Mutating a minibinder against a bacterial nucleotidyl transferase domain protein

The target is a bacterial polymerase nucleotidyl transferase domain-containing protein, or possibly one domain of it.

Target sequence: MAQVDNAVLDKVQTFIRRLKKSGISVESAYLFGSYATNQSGKWSDIDVAIVSPDFSDDRLDDRIRLMKLSTEVDSRIEPVPFHSRDFIDADPLVGEIKKHGISLLI

Starting binder sequence: PPSLRDRIREHFRGFNPGGRLDELLDIMDRFMAEDPEVARELEDIVNRMLAAARRGDMEGLEALYPEVKSPLAAWFVRRILGLLEEAAAQ

Predicted structure:
């Protein structure tokens, strides 16, 4: 069972709350990567997928929008934006997130 | 003189797992283009990090992280430390 540190979850939930307050519609969110599989090291990222219809065709720009908020909360957080239409099983990363990730309260 | 991007890429000598180094460098370039204060801080801190890494001074390298004031620069520095850790494990 993947046990995530409550302090990490508190930071991630704070980030999600700030996203919502900034006007981004969060449809779903997932913790994935090394923190979700209990394989984190000292400098590992807290990978957080954010699914929203409000993202654009420019994933780099969307990622930077998210990072400006996440760095105010905890610089370990690595936000990964997915437009709702792109969060589909045909994307191998989405498949891995759905299979091994931890769904977060919105 | 080589760009900060080129100096970082030279240090890693092709180590770019899953394209992660290139993505970080793209983000770094965007931060530096948007905010001169972040650009100035990254030029200073990353050059000092690369110098410490070339000396094998891992304690000195990690000691640079708490010196970073800008949250965006801190974000970048942390990811570079992670990649340096991965590269050293090779």
């Amino acid at each position: 069972m993947a046990q995530v540190d409550n302090a990490v979850l508190d930071k991630v939930q704070t980030f999600i709350r700030r996203l919502k307050k900034s006007g981004i519609s969060v449809e779903s969110a997932y913790l994935f990567g090394s923190y979700a599989t209990n394989q984190s090291g000292k400098w590992s990222d807290i990978d957080v997928a954010i699914v929203s219809p409000d993202f654009s065709d420019d994933r780099l720009d969307d990622r930077i929008r998210l990072m400006k908020l996440s760095t105010e909360v905890d610089s370990r957080i690595e936000p990964v934006p997915f437009h709702s239409r792109d969060f589909i099983d045909a994307d191998p990363l989405v498949g891995e997130i759905k299979k091994h990730g931890i769904s977060l309260l919105i | 003189p080589p760009s900060l991007r080129d100096r970082i890429r030279e240090h890693f000598r092709g180590f770019n797992p899953g394209g992660r180094l290139d993505e970080l460098l793209d983000i770094m370039d965007r931060f530096m283009a948007e905010d001169p204060e972040v650009a100035r801080e990254l030029e200073d801190i990353v050059n000092r990090m690369l110098a410490a890494a070339r000396r094998g001074d891992m304690e000195g390298l990690e000691a640079l992280y708490p010196e970073v004031k800008s949250p965006l620069a801190a974000w970048f520095v942390r990811r570079i430390l992670g990649l340096l850790e991965e590269a050293a494990a090779q």

All structures and outcomes here are computed predictions, and none has been tested experimentally.

Q: The starting binder is our first template, the design on which mutations are made and against which they are judged. Its Phe31, in helix 2, rests against target Met67. What does F31Y do?

A: Predicted affinity stays about the same. Tyr31 keeps the Met67 contact, so the added hydroxyl seems to matter little. The template keeps Phe31.

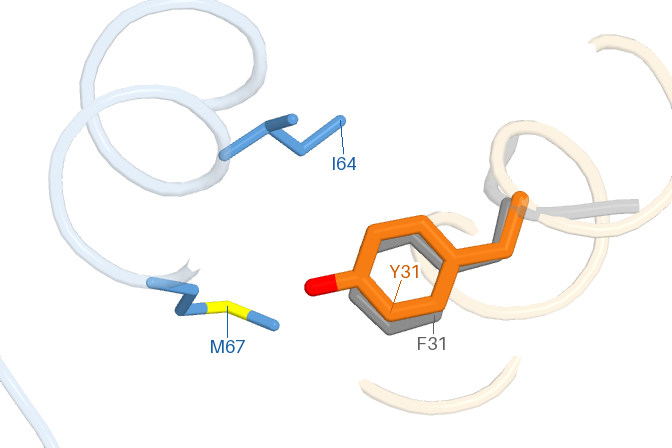
F31Y beside target Ile64 and Met67, with the old side chain in gray, the new one in orange and target residues in blue. Dashes in these pictures mark polar contacts in a single prediction; only those that persist from model to model count as bonds in the text.

Q: Binder Glu34, also in helix 2, forms a salt bridge with target Lys68. How does E34F fare?

A: The design is predicted to bind about as well, and Glu34 stays. Phe34 lies against Lys68, whose long hydrocarbon stem may offer enough packing to offset the lost charge pair.

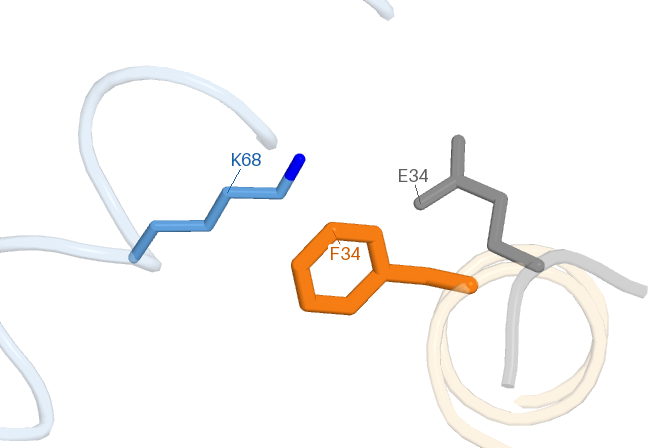
E34F next to target Lys68.

Q: Ile27, in binder helix 2, nestles among target Leu60, Arg63, Ile64 and Met67. What follows from I27A?

A: The modelled interface is about as good as before, leaving the template unchanged. Ala27 reaches only Met67. New contacts elsewhere, including binder Phe31 against target Lys68, may compensate.

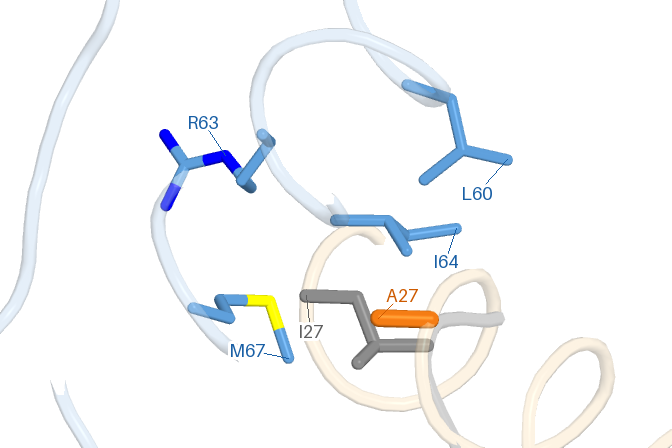
I27A among target Leu60, Arg63, Ile64 and Met67.

Q: Binder Tyr65, in helix 4, leans on target Trp43 and hydrogen-bonds to Ser75, while binder Gly82, in helix 5, only grazes Trp43. What happens with Y65L and G82R together?

A: Predicted affinity hardly moves, and neither mutation is kept. Leu65 holds on to Trp43 without the hydrogen bond, and Arg82 forms a salt bridge with target Asp45. Both mutations could be neutral, or their effects could cancel.

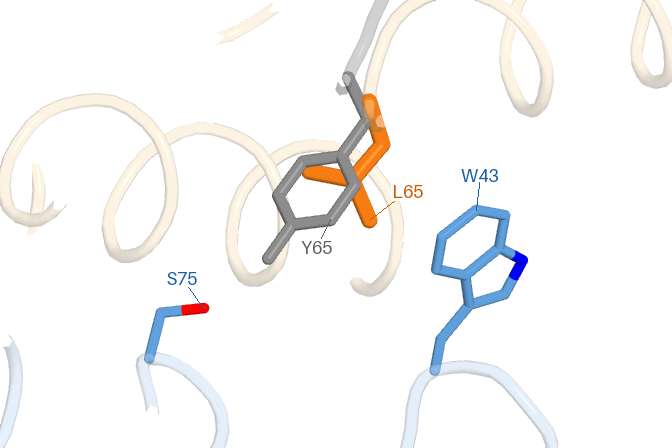
Y65L with target Trp43 and Ser75.

Q: Arg79, in binder helix 5, makes salt bridges to target Asp45 and Glu78 and hydrogen bonds to the target backbone at Ser75, Arg76 and Ile77. What does R79E do?

A: Predicted affinity is roughly unchanged, and Arg79 remains. Glu79 loses those interactions and puts a negative charge near Asp45 and Glu78. The contacts do not explain why this is tolerated.

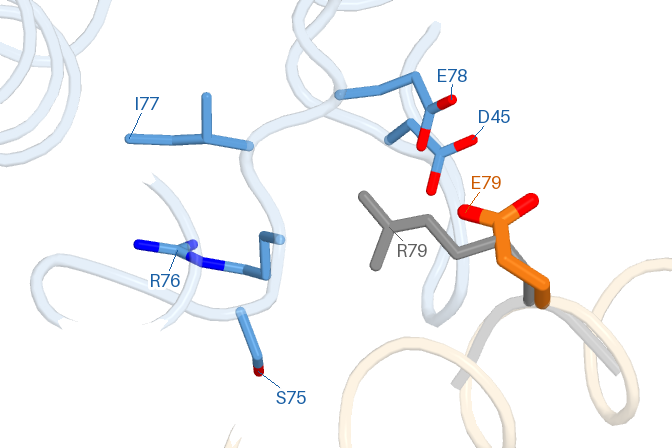
R79E near target Asp45, Ser75, Arg76, Ile77 and Glu78.

Q: Binder Arg30, in helix 2, pairs with the charge of target Asp61 and touches Ile64. How does R30W compare?

A: It is predicted to bind much like the template, which stands. Trp30 lies against target Ile64 and Lys68, apparently an even trade of a salt bridge for nonpolar contact.

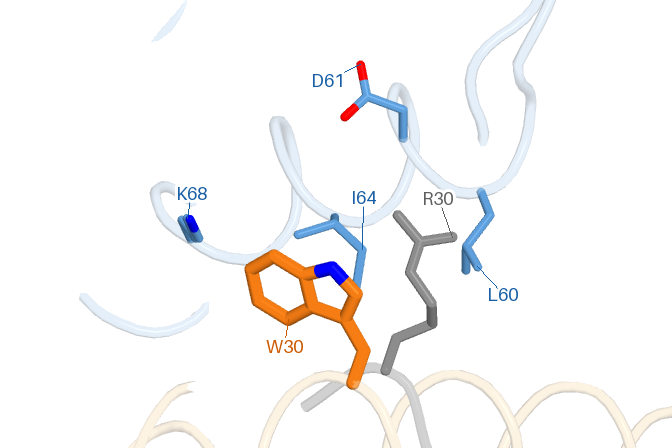
R30W beside target Leu60, Asp61, Ile64 and Lys68.

Q: Glu62, in binder helix 4, forms a salt bridge with target Lys42 and rests on Trp43. What comes of E62W?

A: There is little change in predicted affinity, so Glu62 stays. Trp62 still meets Trp43 but cannot pair with Lys42, suggesting that the salt bridge is dispensable when a large ring takes its place.

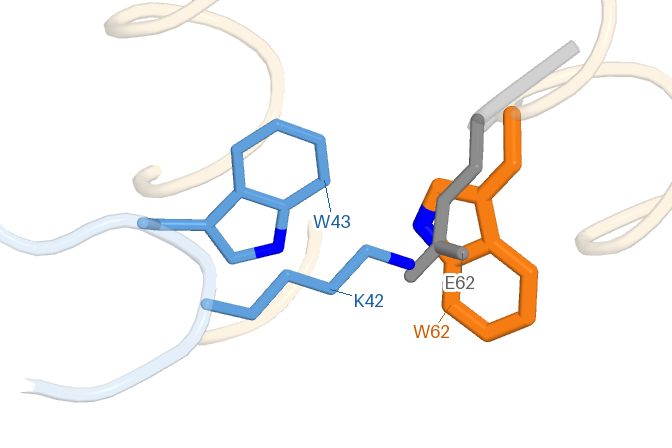
E62W with target Lys42 and Trp43.

Q: Return to binder Ile27, which touches target Leu60, Arg63, Ile64 and Met67. What does I27M do?

A: Predicted affinity increases, and this design becomes the template. Met27 contacts Arg63, Ile64 and Met67, while binder Leu72 now also reaches Met67. A flexible, unbranched side chain may settle against this target helix more comfortably than isoleucine, while covering more of it than alanine.

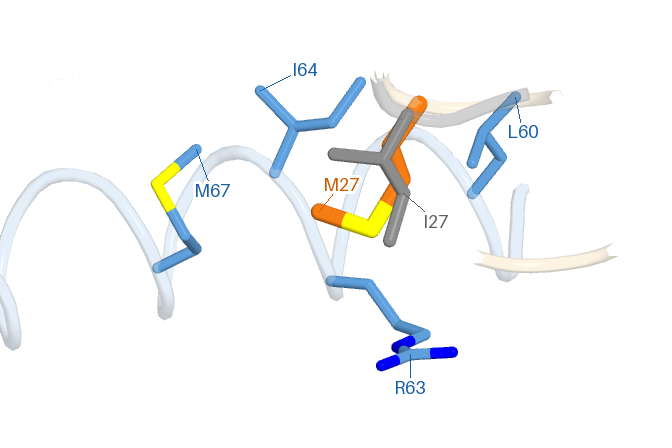
I27M among target Leu60, Arg63, Ile64 and Met67.

Q: Binder Arg78, in helix 5, hydrogen-bonds to the backbone of target Lys42 and Ser44 and lies against Trp43 and Arg76. How does R78M fare?

A: The modelled interface deteriorates sharply, and the mutation is dropped. Met78 preserves the packing but loses the hydrogen bonds. This target loop probably needs a polar partner here, a role methionine cannot fill.

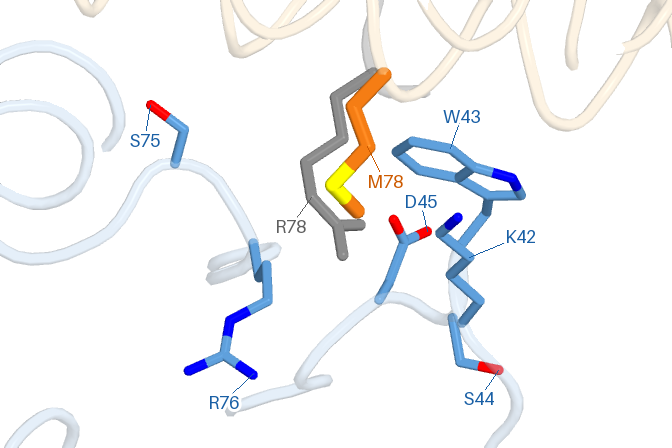
R78M beside target Lys42, Trp43, Ser44 and Arg76.

Q: The same Arg78, bonded to the backbone of that target loop, now undergoes R78H. What is the result?

A: Predicted affinity is close to that of the template, which retains Arg78. His78 packs against target Trp43 and Arg76 and hydrogen-bonds to Asp45. Set beside methionine, this suggests that a polar link to the loop matters more than its exact attachment point.

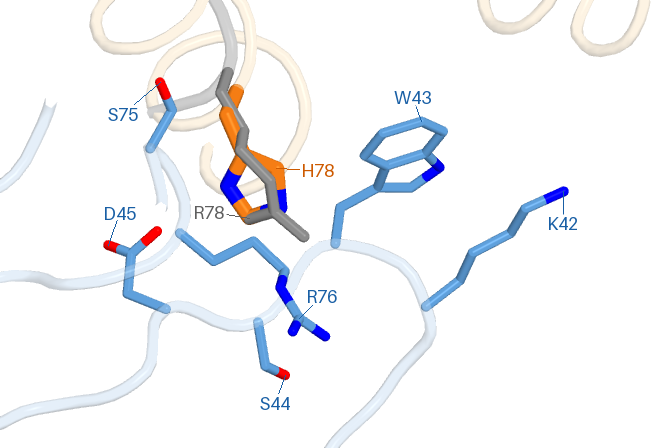
R78H beside target Trp43, Asp45 and Arg76.

Q: Binder Tyr65 contacts target Trp43 and hydrogen-bonds to Ser75. What does Y65S do?

A: The design is predicted to bind far worse and is set aside. Ser65 makes no lasting contact with the target, and binder Glu62 loses a hydrogen bond to Trp43. Leucine, albeit alongside G82R, was tolerated without the Ser75 bond, so lost packing against Trp43 is the likelier cause.

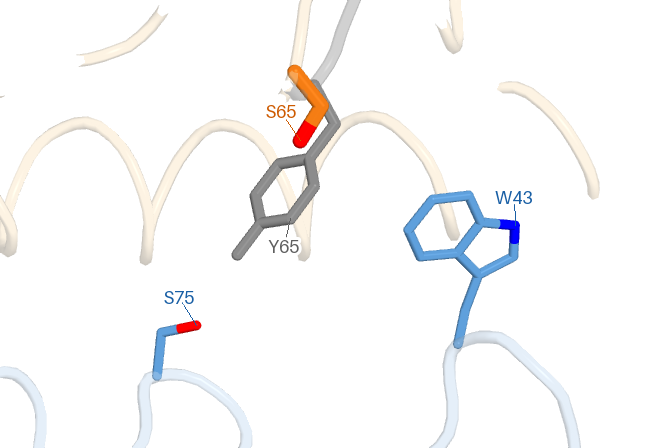
Y65S with target Trp43 and Ser75.

Q: Binder Gly82 makes only glancing contact with target Trp43. What happens with G82Y?

A: Predicted affinity is much lower, so glycine stays. Tyr82 does reach Trp43, but binder Glu85 loses its contact with that ring, and binder Arg79 no longer packs against target Asp45. The new ring may disturb its neighbors.

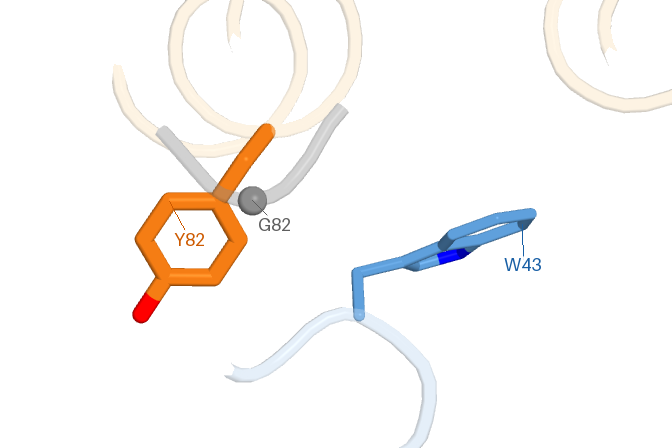
G82Y next to target Trp43.

Q: And what about G82I, at the same glycine on the fringe of target Trp43?

A: Predicted affinity again decreases steeply, and the template holds. Ile82 touches Trp43, while binder Arg79 once more loses its packing against target Asp45. Size alone seems an incomplete explanation, since arginine was tolerated here alongside Y65L. Stiff, largely nonpolar bulk may be the problem.

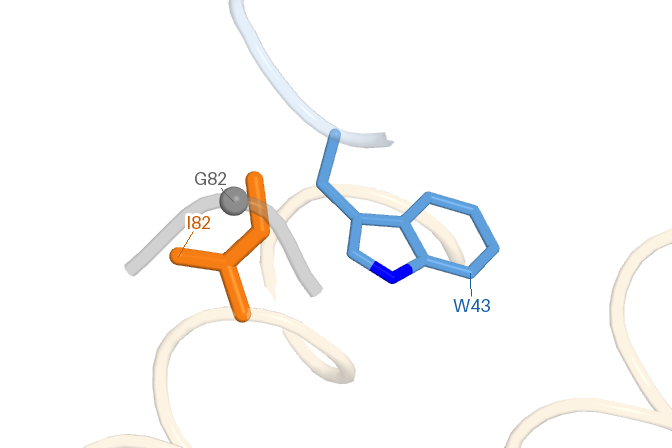
G82I next to target Trp43.

Q: In the current template, binder Phe31 sits against target Ile64 and Met67. How does F31V compare?

A: The modelled interface improves greatly, and Val31 joins Met27 in the template. Val31 touches only Ile64, but binder Trp75 gains hydrogen bonds to target Ser70 and the Ile77 backbone, plus packing against Glu78. Removing the ring, which tyrosine retained, may let the binder seat better. Those hydrogen bonds also appeared with R78H without a gain, so they are unlikely to be the whole reason.

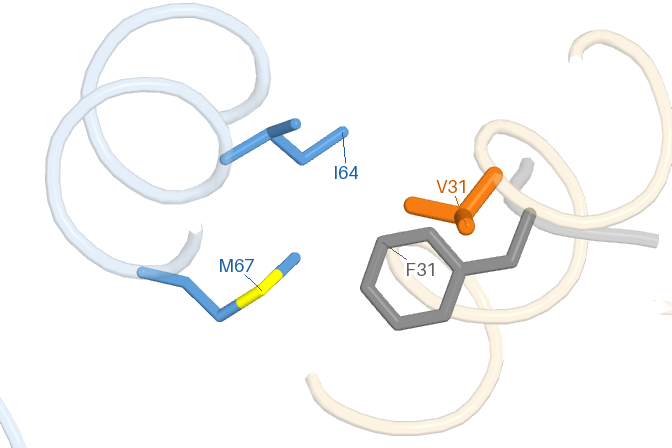
F31V beside target Ile64 and Met67.

Q: Binder Glu62 pairs with target Lys42 and both touches and hydrogen-bonds to Trp43. Binder Trp75, in helix 5, lies against target Met67, Thr71, Ser75 and Glu78 and bonds to Ser70 and the Ile77 backbone. What do E62I and W75M do together?

A: This design is predicted to bind much worse, and neither mutation is carried forward. Ile62 keeps only the packing against Trp43, and Met75 reaches only Met67 and Thr71. The earlier tolerance of E62W points toward the loss of Trp75, but the two effects cannot be separated.

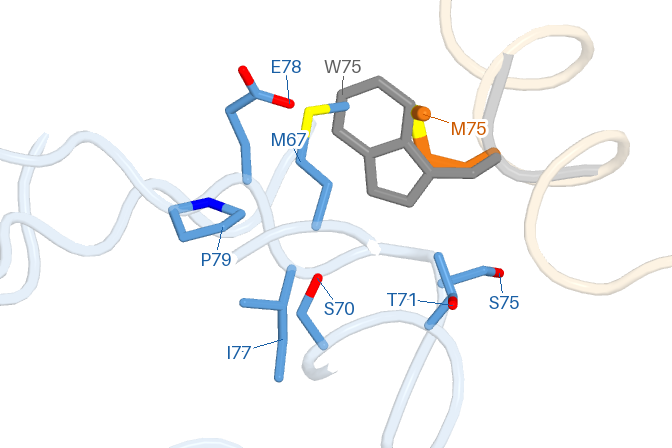
W75M among target Met67, Ser70, Thr71, Ser75, Ile77 and Glu78.

Q: Binder Glu23, in helix 2, forms a salt bridge with target Arg63, and binder Leu81, in helix 5, rests on target Trp43. What follows from E23R with L81I?

A: Predicted affinity is higher, and both mutations enter the template. Arg23 lies against Arg63 despite their like charges, Ile81 keeps the Trp43 contact, and binder Arg30 gains a salt bridge to target Asp61. That bridge may help, but the contacts give no clear explanation, and neither mutation can be credited alone.

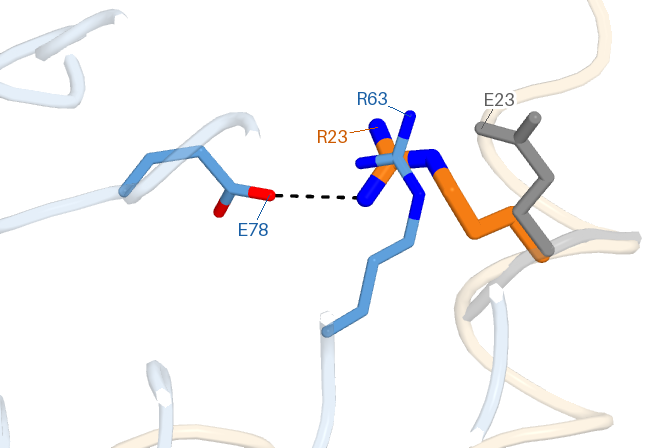
E23R with target Arg63 and Glu78.

This last design is the best overall. It carries E23R, I27M, F31V and L81I, has a confidently modelled interface, and is predicted to bind far better than the start.

Final binder sequence: PPSLRDRIREHFRGFNPGGRLDRLLDMMDRVMAEDPEVARELEDIVNRMLAAARRGDMEGLEALYPEVKSPLAAWFVRRIIGLLEEAAAQ

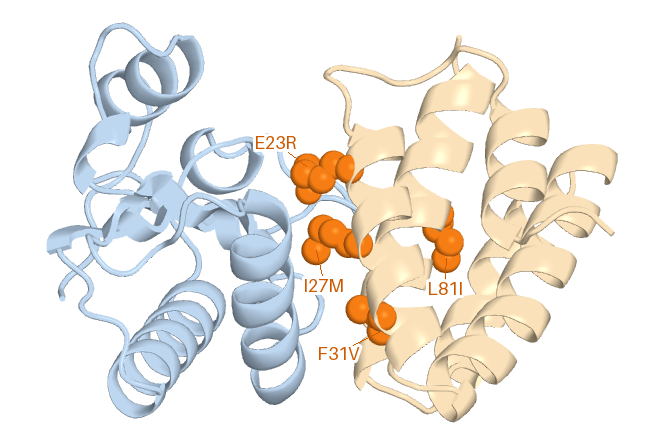
The final complex, with the target in pale blue, the binder in pale orange and side chains that differ from the start as orange spheres.

Along the target helix spanning Leu60 to Thr71, the predictions favor well-fitted nonpolar side chains on the binder: a flexible methionine at 27 and a compact valine in place of an aromatic ring at 31. They also appear to favor tryptophan at 75, which combines broad packing with hydrogen bonding. Binder Arg23 and Ile81 are favored as a pair.

Around the target's Trp43 loop, the predictions favor a side chain at binder position 65 large enough to reach the ring, and one at 78 that both packs and hydrogen-bonds, such as arginine or histidine. The salt bridges from binder positions 30, 34, 62 and 79 each appear replaceable. The choices to avoid, according to the predictions, are serine at 65, methionine at 78, the combination of E62I and W75M, and stiff hydrophobic bulk at 82, where glycine serves well.